Designing a minibinder against an Acidithiobacillus HAD family hydrolase

The target is a HAD family hydrolase from Acidithiobacillus.

Target sequence, possibly one domain of the protein: MLTIFLDFDGVLHRESDFWHEFCRLPALEQTLERAGLDQLEIILSTTWRHRLPLAELLEPFSKKLKMRVEGVTPATPANTEYQRWEECHKWLNDNRRSGPWLAIDDTALEFPAGCANLFHVTGDNGISDGELVRLEETIARLTK

Starting minibinder sequence: RLEGFSNQQILEALYELVKNSSRFRRARLRFQNYYEKHEPGFVLIVYIDENGEAVLREDATEENADAFLDALFESKDDEFSEELREQAESL

This is the structural model for those sequences.
């Protein structure tokens, strides 16, 4: 079982294109399906979780992917250093997870420099096709 | 912007759409998160509060409203603009 922390803005769509949402979600879903959904659990790490309930966060997801979502990361105080990383770790500890994990995120400064668990998305329109190829390979390695 | 409508008319139309449409609410939350991250101090006139509810700020200056609307229309998305115009016409 691989735990995936999934961000939205900058990952599933271009961060600054507010009207066009989730354009990269279908491609990500296909990649996760090829990698083996049964081996994955998804935790939403998006800042949307502070204002929207989980059911609303899940509206754009396919039925198959929804079944793999276990919840959202907990909040930490404002100005927490490496805040996204701390929130991922808190979820793992609170849920007694000691297995492999990955954070799919575009905001590298929210993670310690060189964090091995960060899958850093740099595509201009969200996660790129090249990044999805690397993601599939990374998941295959971590779920062997 | 929207030809034929005042800044206040546009803001009220946006507020109604954010209240009544999940797509507009999500787009507004994304706009809000972007500006909070990249331009601290930018005055958000229509925003989503900590309870997920739409708010229309009543204390904005004319300058703040202009800046907000300029940012809002920067994308120049035709579908967005058409829905906003339809809402403004209905008010």
């Amino acid at each position: 079982m691989l735990t995936i922390f999934l961000d939205f803005d900058g990952v599933l769509h271009r961060e600054s294109d507010f009207w066009h949402e989730f354009c990269r979600l279908p491609a990500l879903e296909q990649t996760l399906e090829r990698a083996g959904l049964d081996q994955l659990e998804i935790i939403l790490s998006t800042t949307w979780r502070h204002r929207l309930p989980l059911a609303e966060l899940l509206e754009p997801f396919s039925k198959k992917l929804k079944m793999r979502v276990e919840g959202v990361t907990p909040a930490t105080p404002a100005n927490t250093e490496y805040q996204r990383w701390e929130e991922c770790h808190k979820w793992l500890n609170d849920n007694r997870r000691s297995g492999p994990w990955l954070a799919i995120d575009d905001t590298a400064l929210e993670f310690p420099a060189g964090c091995a668990n960060l899958f850093h998305v740099t595509g201009d329109n969200g996660i790129s096709d090249g990044e999805l190829v690397r993601l599939e390979e990374t998941i295959a390695r971590l779920t062997k | 912007r929207l030809e034929g409508f005042s800044n206040q008319q546009i803001l009220e139309a946006l507020y109604e759409l954010v209240k009544n449409s999940s797509r507009f609410r999500r787009a507004r939350l994304r706009f809000q998160n972007y500006y909070e991250k990249h331009e601290p101090g930018f005055v958000l006139i229509v925003y989503i509060d900590e309870n997920g509810e739409a708010v229309l700020r009543e204390d904005a200056t004319e300058e703040n409203a202009d800046a907000f609307l300029d940012a809002l229309f920067e994308s120049k998305d035709d579908e967005f603009s058409e829905e906003l115009r339809e809402q403004a016409e209905s008010l």

All structures and changes in binding described here come from computation, not from experiment.

What does N64Q do to the starting design, our first baseline? N64 sits in the binder's third helix and has no steady contact with the target. Predicted affinity falls. The longer glutamine makes no lasting contact either, but elsewhere binder R23 and D77 lose interactions with target W19, and binder K37 loses its hydrogen bond to target T107. The effect is presumably indirect, and the baseline stays.

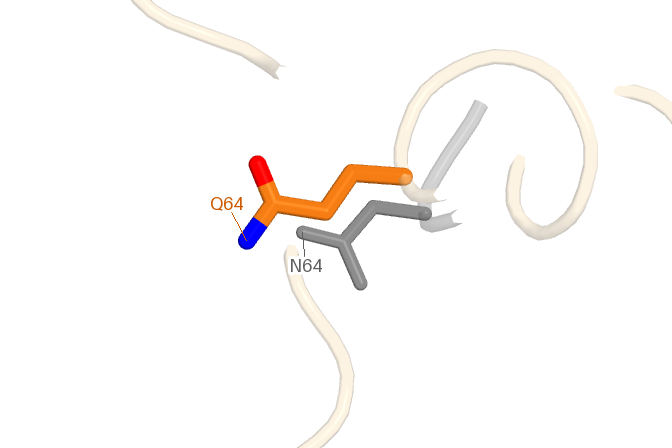
N64Q, with no target residue near enough to draw; in the close-ups, the old side chain is gray, the new one orange and target residues blue. Dashes in these pictures mark polar contacts in a single prediction; the text goes by what most predictions agree on, which may be fewer bonds.

How does Y35M fare? Y35, in the binder's second helix, rests its ring against target F18. This variant also has lower predicted affinity. Methionine does not keep the contact, and hydrogen bonds from binder R23 and D77 to target W19 disappear. In this design, a flexible chain seems a poor substitute for the ring.

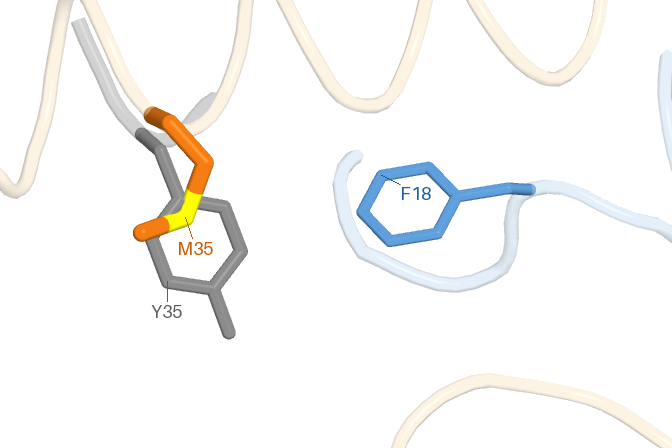
Y35M beside target F18.

What about Y35I, which puts a branched side chain in place of the same tyrosine next to target F18? Predicted affinity falls sharply. The binder cannot be placed on the target with any confidence, so there are no reliable contacts to explain the drop. Y35 remains.

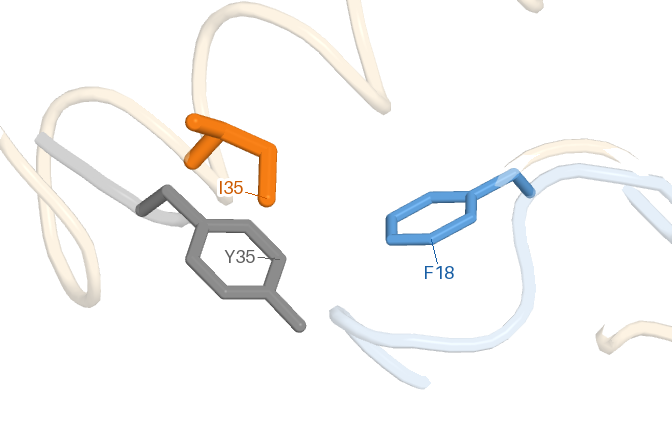
Y35I beside target F18.

What happens with R28V? R28 is also in the second helix, but forms no lasting contact with the target. Predicted affinity rises, and this variant becomes the baseline. Valine is no more involved with the target than arginine was. Around it, binder R25 now lies against target E56 and binder L72 against target W19, while binder R23 lets go of W19 and binder D49 loses a backbone hydrogen bond to target R51. Valine may alter how the helix sits, though these mixed shifts offer no clear explanation.

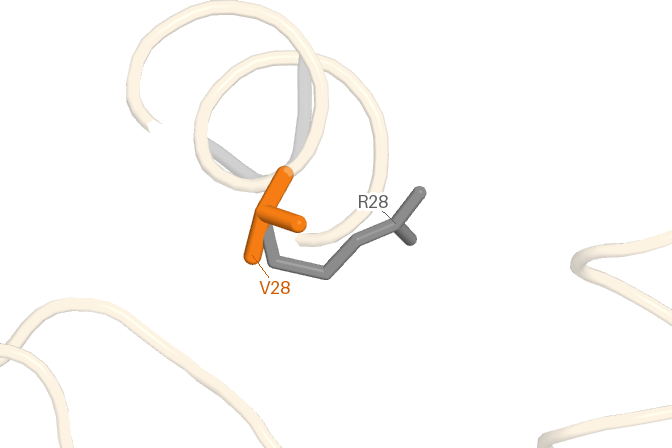
R28V, with no target residue near enough to draw.

How does Y35I behave with V28 in place? The tyrosine still leans on target F18 in this baseline. This time predicted affinity holds about level, and the change is not kept. Isoleucine has no steady target contact, binder F73 picks up target W19, and binder R25 no longer lies against target E56. The ring at position 35 now appears dispensable, a reminder that one change can give very different results in closely related designs.

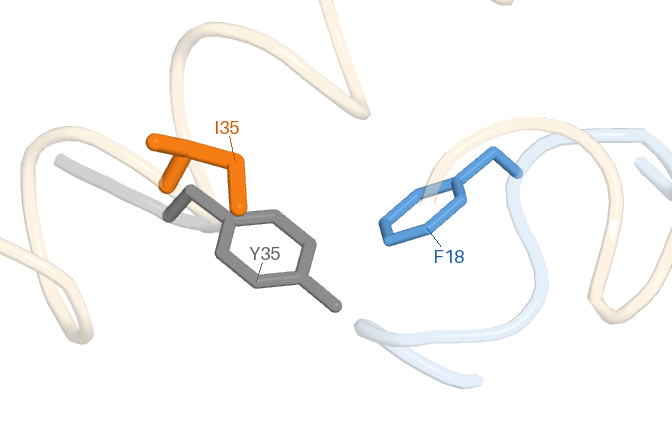
Y35I in the V28 design, beside target F18.

What comes of Q9E/L29F? Q9, in the binder's first helix, has no regular contact with the target, whereas L29, in the second, nestles against target W48, R51 and L52. The pair lowers predicted affinity and is dropped. E9 stays clear of the target, and F29 touches the same residues as the leucine. The larger ring might fit less well, but this variant cannot separate that from the new negative charge.

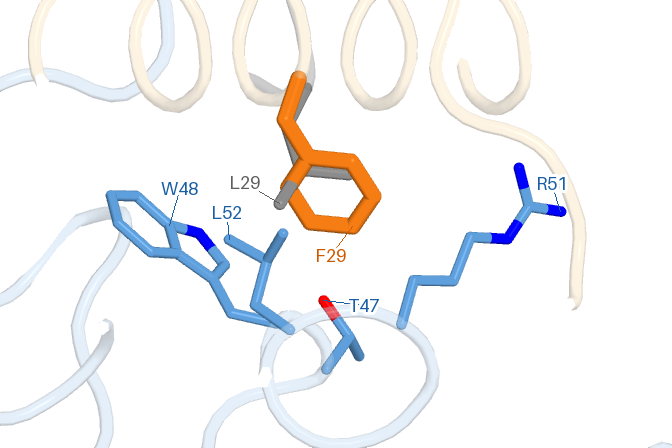
L29F with target T47, W48, R51 and L52.

Does D49E make a difference? D49, on the binder's first strand, only grazes target R51. Predicted affinity is essentially unchanged. Glutamate keeps the charge and reaches farther, yet it too only brushes the arginine, so the added length apparently yields no salt bridge. D49 stays.

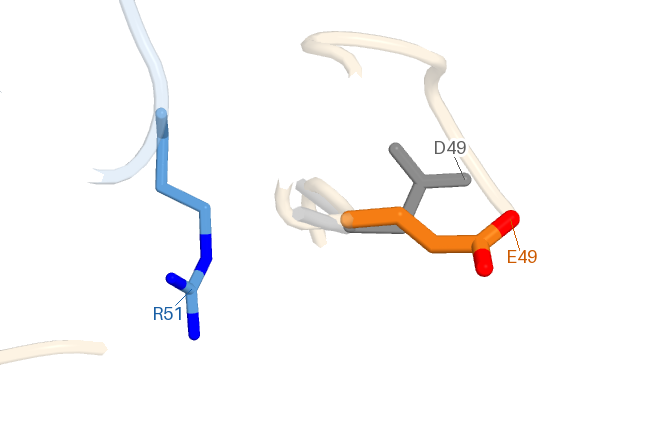
D49E near target R51.

What is the effect of L29Q/E36V? Both positions are in the binder's second helix, where L29 lies against target W48, R51 and L52, and E36 just reaches R51. There is a large fall in predicted affinity. Q29 keeps only a glancing contact with R51, V36 has no steady partner, and binder R25 loses its salt bridge and packing with target E56. A polar amide is probably a poor match for the greasy surface of W48 and L52, although removing an acid near R51 could also contribute. Neither change is kept.

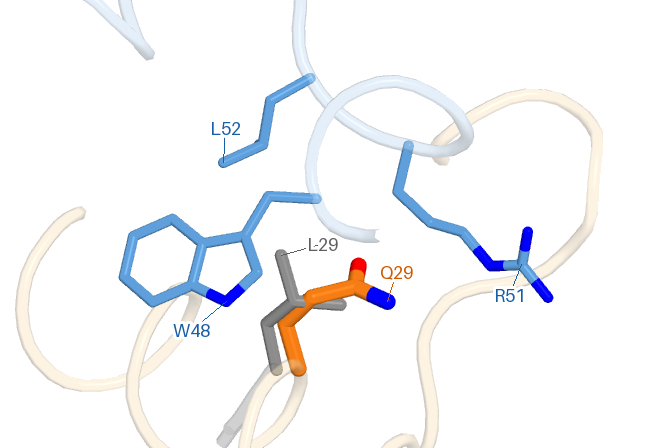
L29Q with target W48, R51 and L52.

And Q32I? Binder Q32, about a helical turn beyond L29, lightly touches target R51. Predicted affinity falls, leaving the baseline as it is. Isoleucine makes no lasting target contact, and the packing between binder R25 and target E56 is lost. A long polar side chain may suit the edge of an arginine better than a branched hydrophobic one, though so faint a contact is thin evidence.

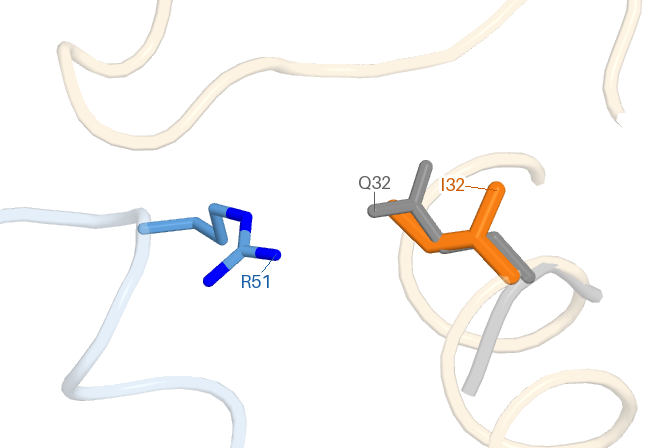
Q32I near target R51.

What does Q9E do alone? The binder's Q9 has no steady partner on the target. Predicted affinity stays about the same, and glutamate finds no partner either. The change is not adopted, but it points to L29F as the likelier cause of the decline with Q9E/L29F.

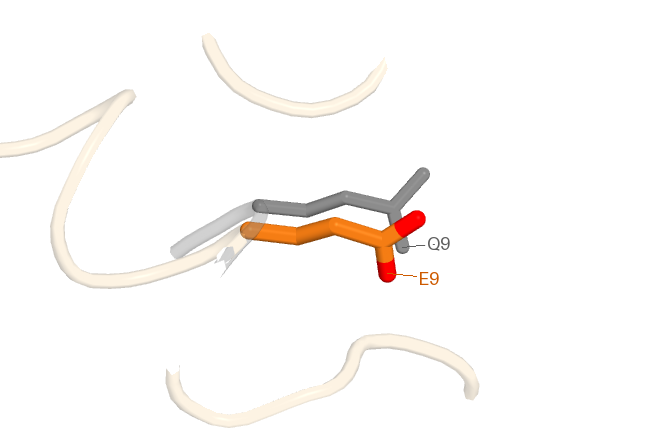
Q9E, with no target residue near enough to draw.

Does E50Q matter? E50 is in a binder loop that skims target H50 and R51. Removing its charge leaves predicted affinity much where it was. Glutamine skims the same residues, suggesting that the charge contributes little here despite the nearby arginine. The baseline keeps E50.

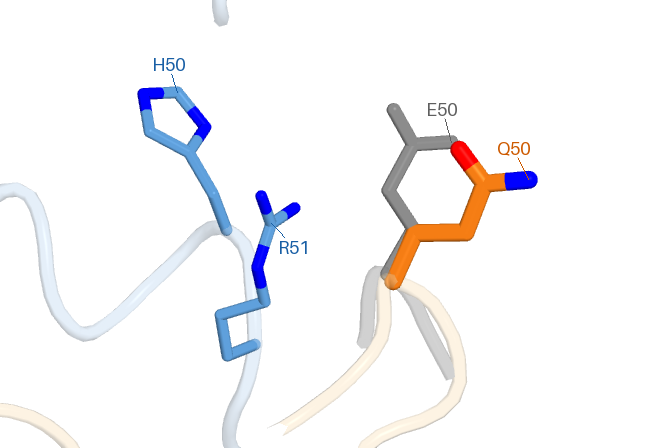
E50Q near target H50 and R51.

What happens with R30A? From the binder's second helix, R30 forms a salt bridge with target D9 and hydrogen bonds with H13 and the backbone of R14, D17, F18 and H20. It also presses against target H13, F18 and W48. Predicted affinity falls, so the arginine is retained. Alanine still touches F18 and W48 but loses the whole polar network. Binder N33 switches its hydrogen bond from target T47 to D9, and binder R26 settles against target E21 and P60. These adjustments apparently cannot replace a long, positive side chain that donates hydrogen bonds in several directions.

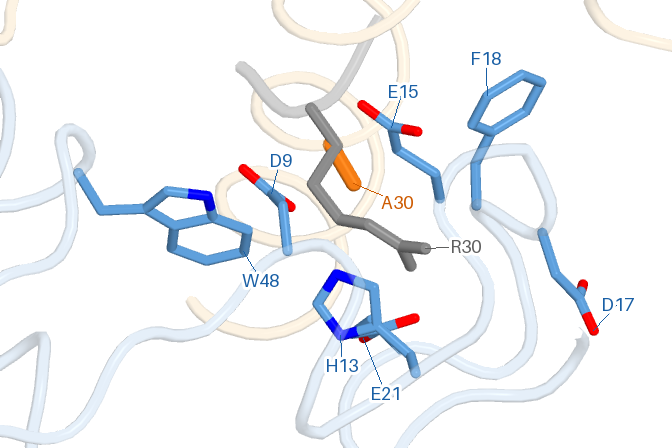
R30A with target D9, H13, E15, D17, F18, E21 and W48.

How does K76F turn out? K76 is in the loop between the binder's third and fourth helices, with no steady target contact. Predicted affinity rises, and F76 joins V28 in the baseline. The new ring lies against target F18 and W19, and covering those aromatic side chains plausibly accounts for the gain. Binder R23 also regains its contacts with W19 and forms a salt bridge with target E21. In exchange, binder H38 loses its hydrogen bond to target E15, and binder L72 leaves W19.

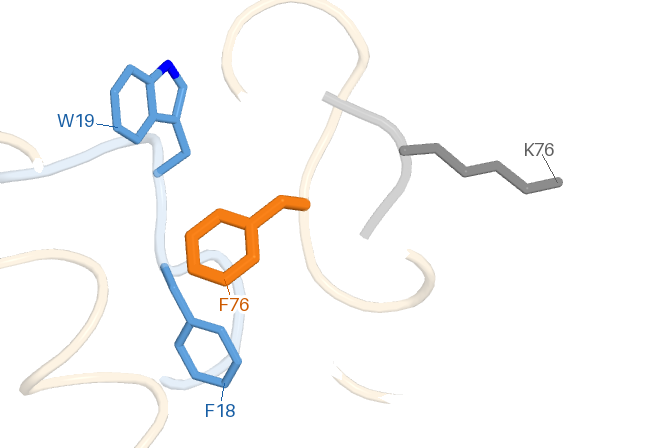
K76F with target F18 and W19, the old binder laid onto the new pose.

What does L29F do by itself on this baseline? The binder's leucine still sits against target W48, R51 and L52. Predicted affinity goes down, and L29 stays. Phenylalanine touches the same residues, and binder R26 gains packing against target E21. However, binder R23 loses its salt bridge to E21, and binder R30 and G52 lose hydrogen bonds to the backbone of target H20 and R51, respectively. The bulkier ring may nudge the binder out of position. Together with the earlier variants, this suggests that the site wants a hydrophobic side chain of moderate size.

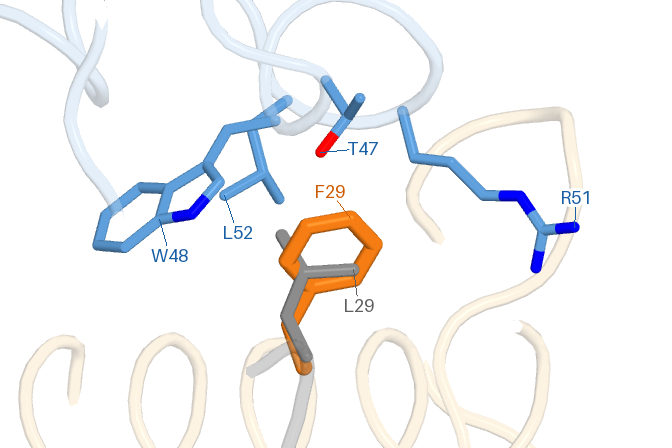
L29F in the F76 design, with target T47, W48, R51 and L52.

What about F24A/Y35R? Both are in the binder's second helix, where F24 contacts target W19 and Y35 by now has no steady target partner. Predicted affinity rises, and both changes enter the baseline. Alanine still touches W19, while R35 makes no lasting contact. Binder R23 loses its salt bridge to target E21, and binder E79 loses a hydrogen bond to W19. With F76 also beside the tryptophan, a smaller residue at 24 may relieve crowding, but this pair alone cannot show which change helps.

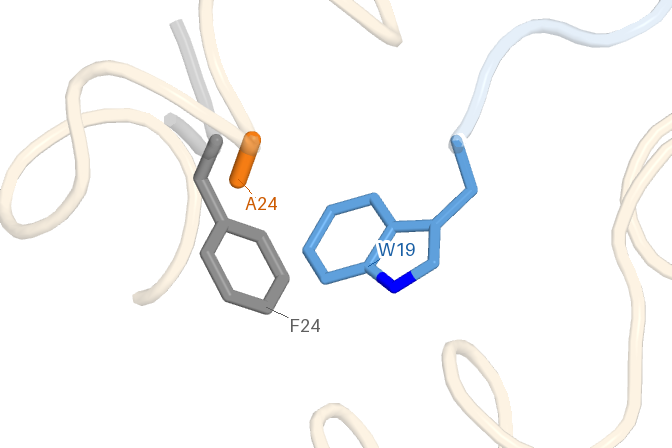
F24A beside target W19.

How does F80I fare? F80, in the binder's fourth helix, is another ring resting on target W19. Predicted affinity drops steeply, and the change is discarded. Isoleucine still touches W19, and binder E79 even recovers its hydrogen bond there, so the contacts alone do not explain the loss. A flat ring may cover the tryptophan, or support the binder's own fold, better than a branched chain does.

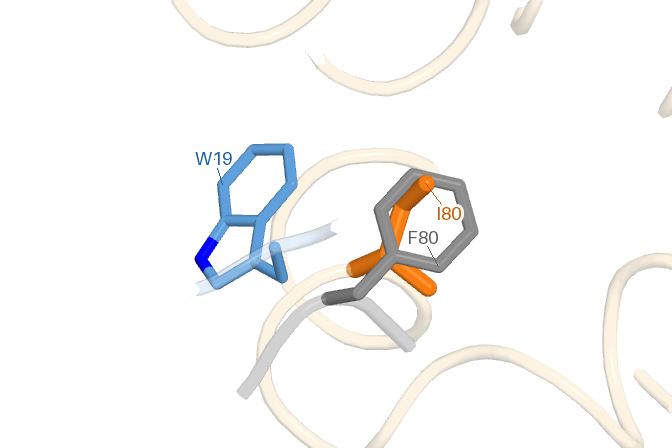
F80I beside target W19.

What happens when A24F restores the original ring, with R35 left in place? The binder's A24 is in contact with target W19. Predicted affinity falls, so alanine stays. Phenylalanine also touches W19, and both the salt bridge from binder R23 to target E21 and the hydrogen bond from binder E79 to W19 return. Extra contacts evidently need not mean a better fit. This variant isolates position 24 and favors the small side chain, perhaps because space around W19 is tight.

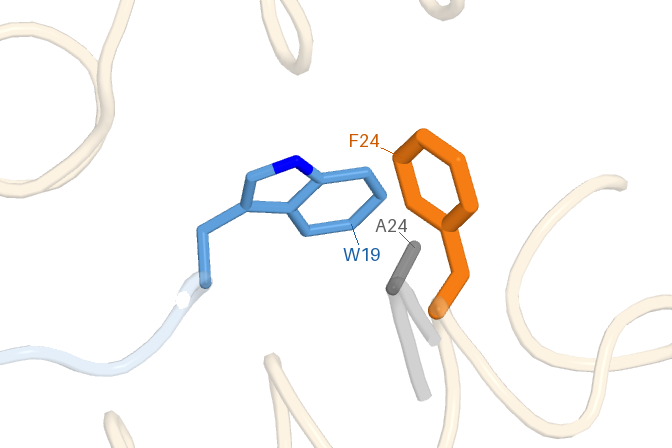
A24F beside target W19.

And what of F80W, which enlarges the binder ring that rests on target W19? The fall in predicted affinity is large, and F80 is kept. Tryptophan maintains contact with W19, but binder I48 loses its backbone hydrogen bond to target R51, elsewhere in the interface. The bigger ring may shift the whole binder. Since isoleucine also does poorly, position 80 seems to need the particular size and shape of phenylalanine.

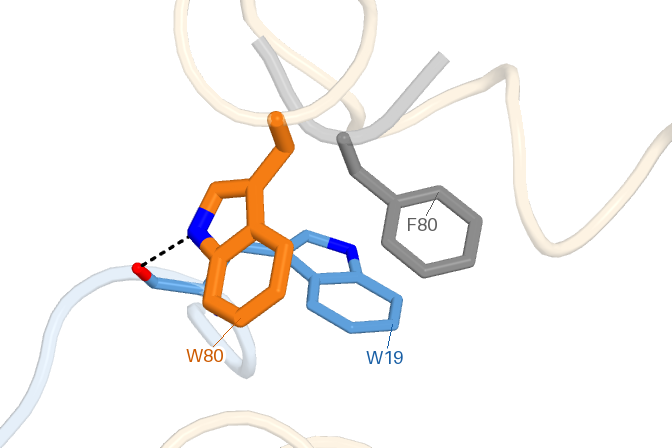
F80W beside target W19.

The best design overall carries F24A/R28V/Y35R/K76F. Its predicted affinity is far higher than that of the starting design, and its interface is modelled with confidence.

Final sequence: RLEGFSNQQILEALYELVKNSSRARRAVLRFQNYREKHEPGFVLIVYIDENGEAVLREDATEENADAFLDALFESFDDEFSEELREQAESL

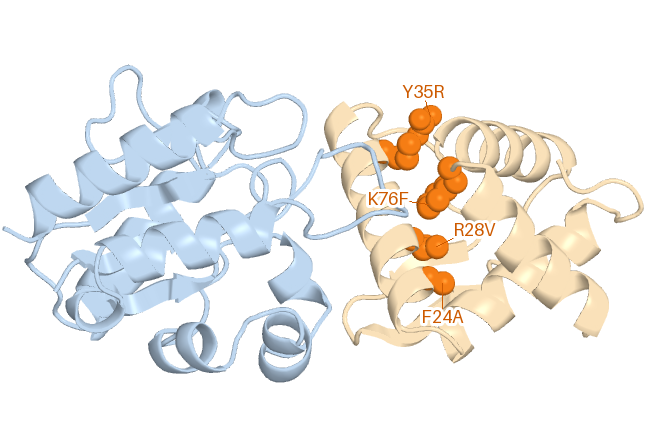
The final complex, with the target pale blue, the binder pale orange and side chains that differ from the start as orange spheres.

The predictions favor a binder that fits closely around the target's F18 and W19. Binder A27 and F76 touch both, F31 and Y34 lie against F18, and A24 and F80 meet W19. Phenylalanine is preferred at 76 and 80, and a small side chain at 24. Against target W48, R51 and L52, the favored residue is leucine at binder position 29.

On the polar side, the predictions favor arginine at binder position 30, reaching target D9 and the backbone of the neighboring loop. Binder R25, R26 and K37 pair with target E56, E21 and E15, respectively, while binder N33 hydrogen bonds to target T47 and binder I48 makes a backbone hydrogen bond to target R51. These supporting positions were not varied, so their individual value is unknown. V28 is worth keeping despite having no steady target contact, R35 has no demonstrated benefit of its own, and the changes tried at 9, 49 and 50 matter little alone.

The predictions argue against shortening R30, making position 29 bulkier or probably more polar, restoring the ring at 24, and putting isoleucine or tryptophan at 80. They also discourage Q32I and N64Q, even though those positions have little or no contact with the target.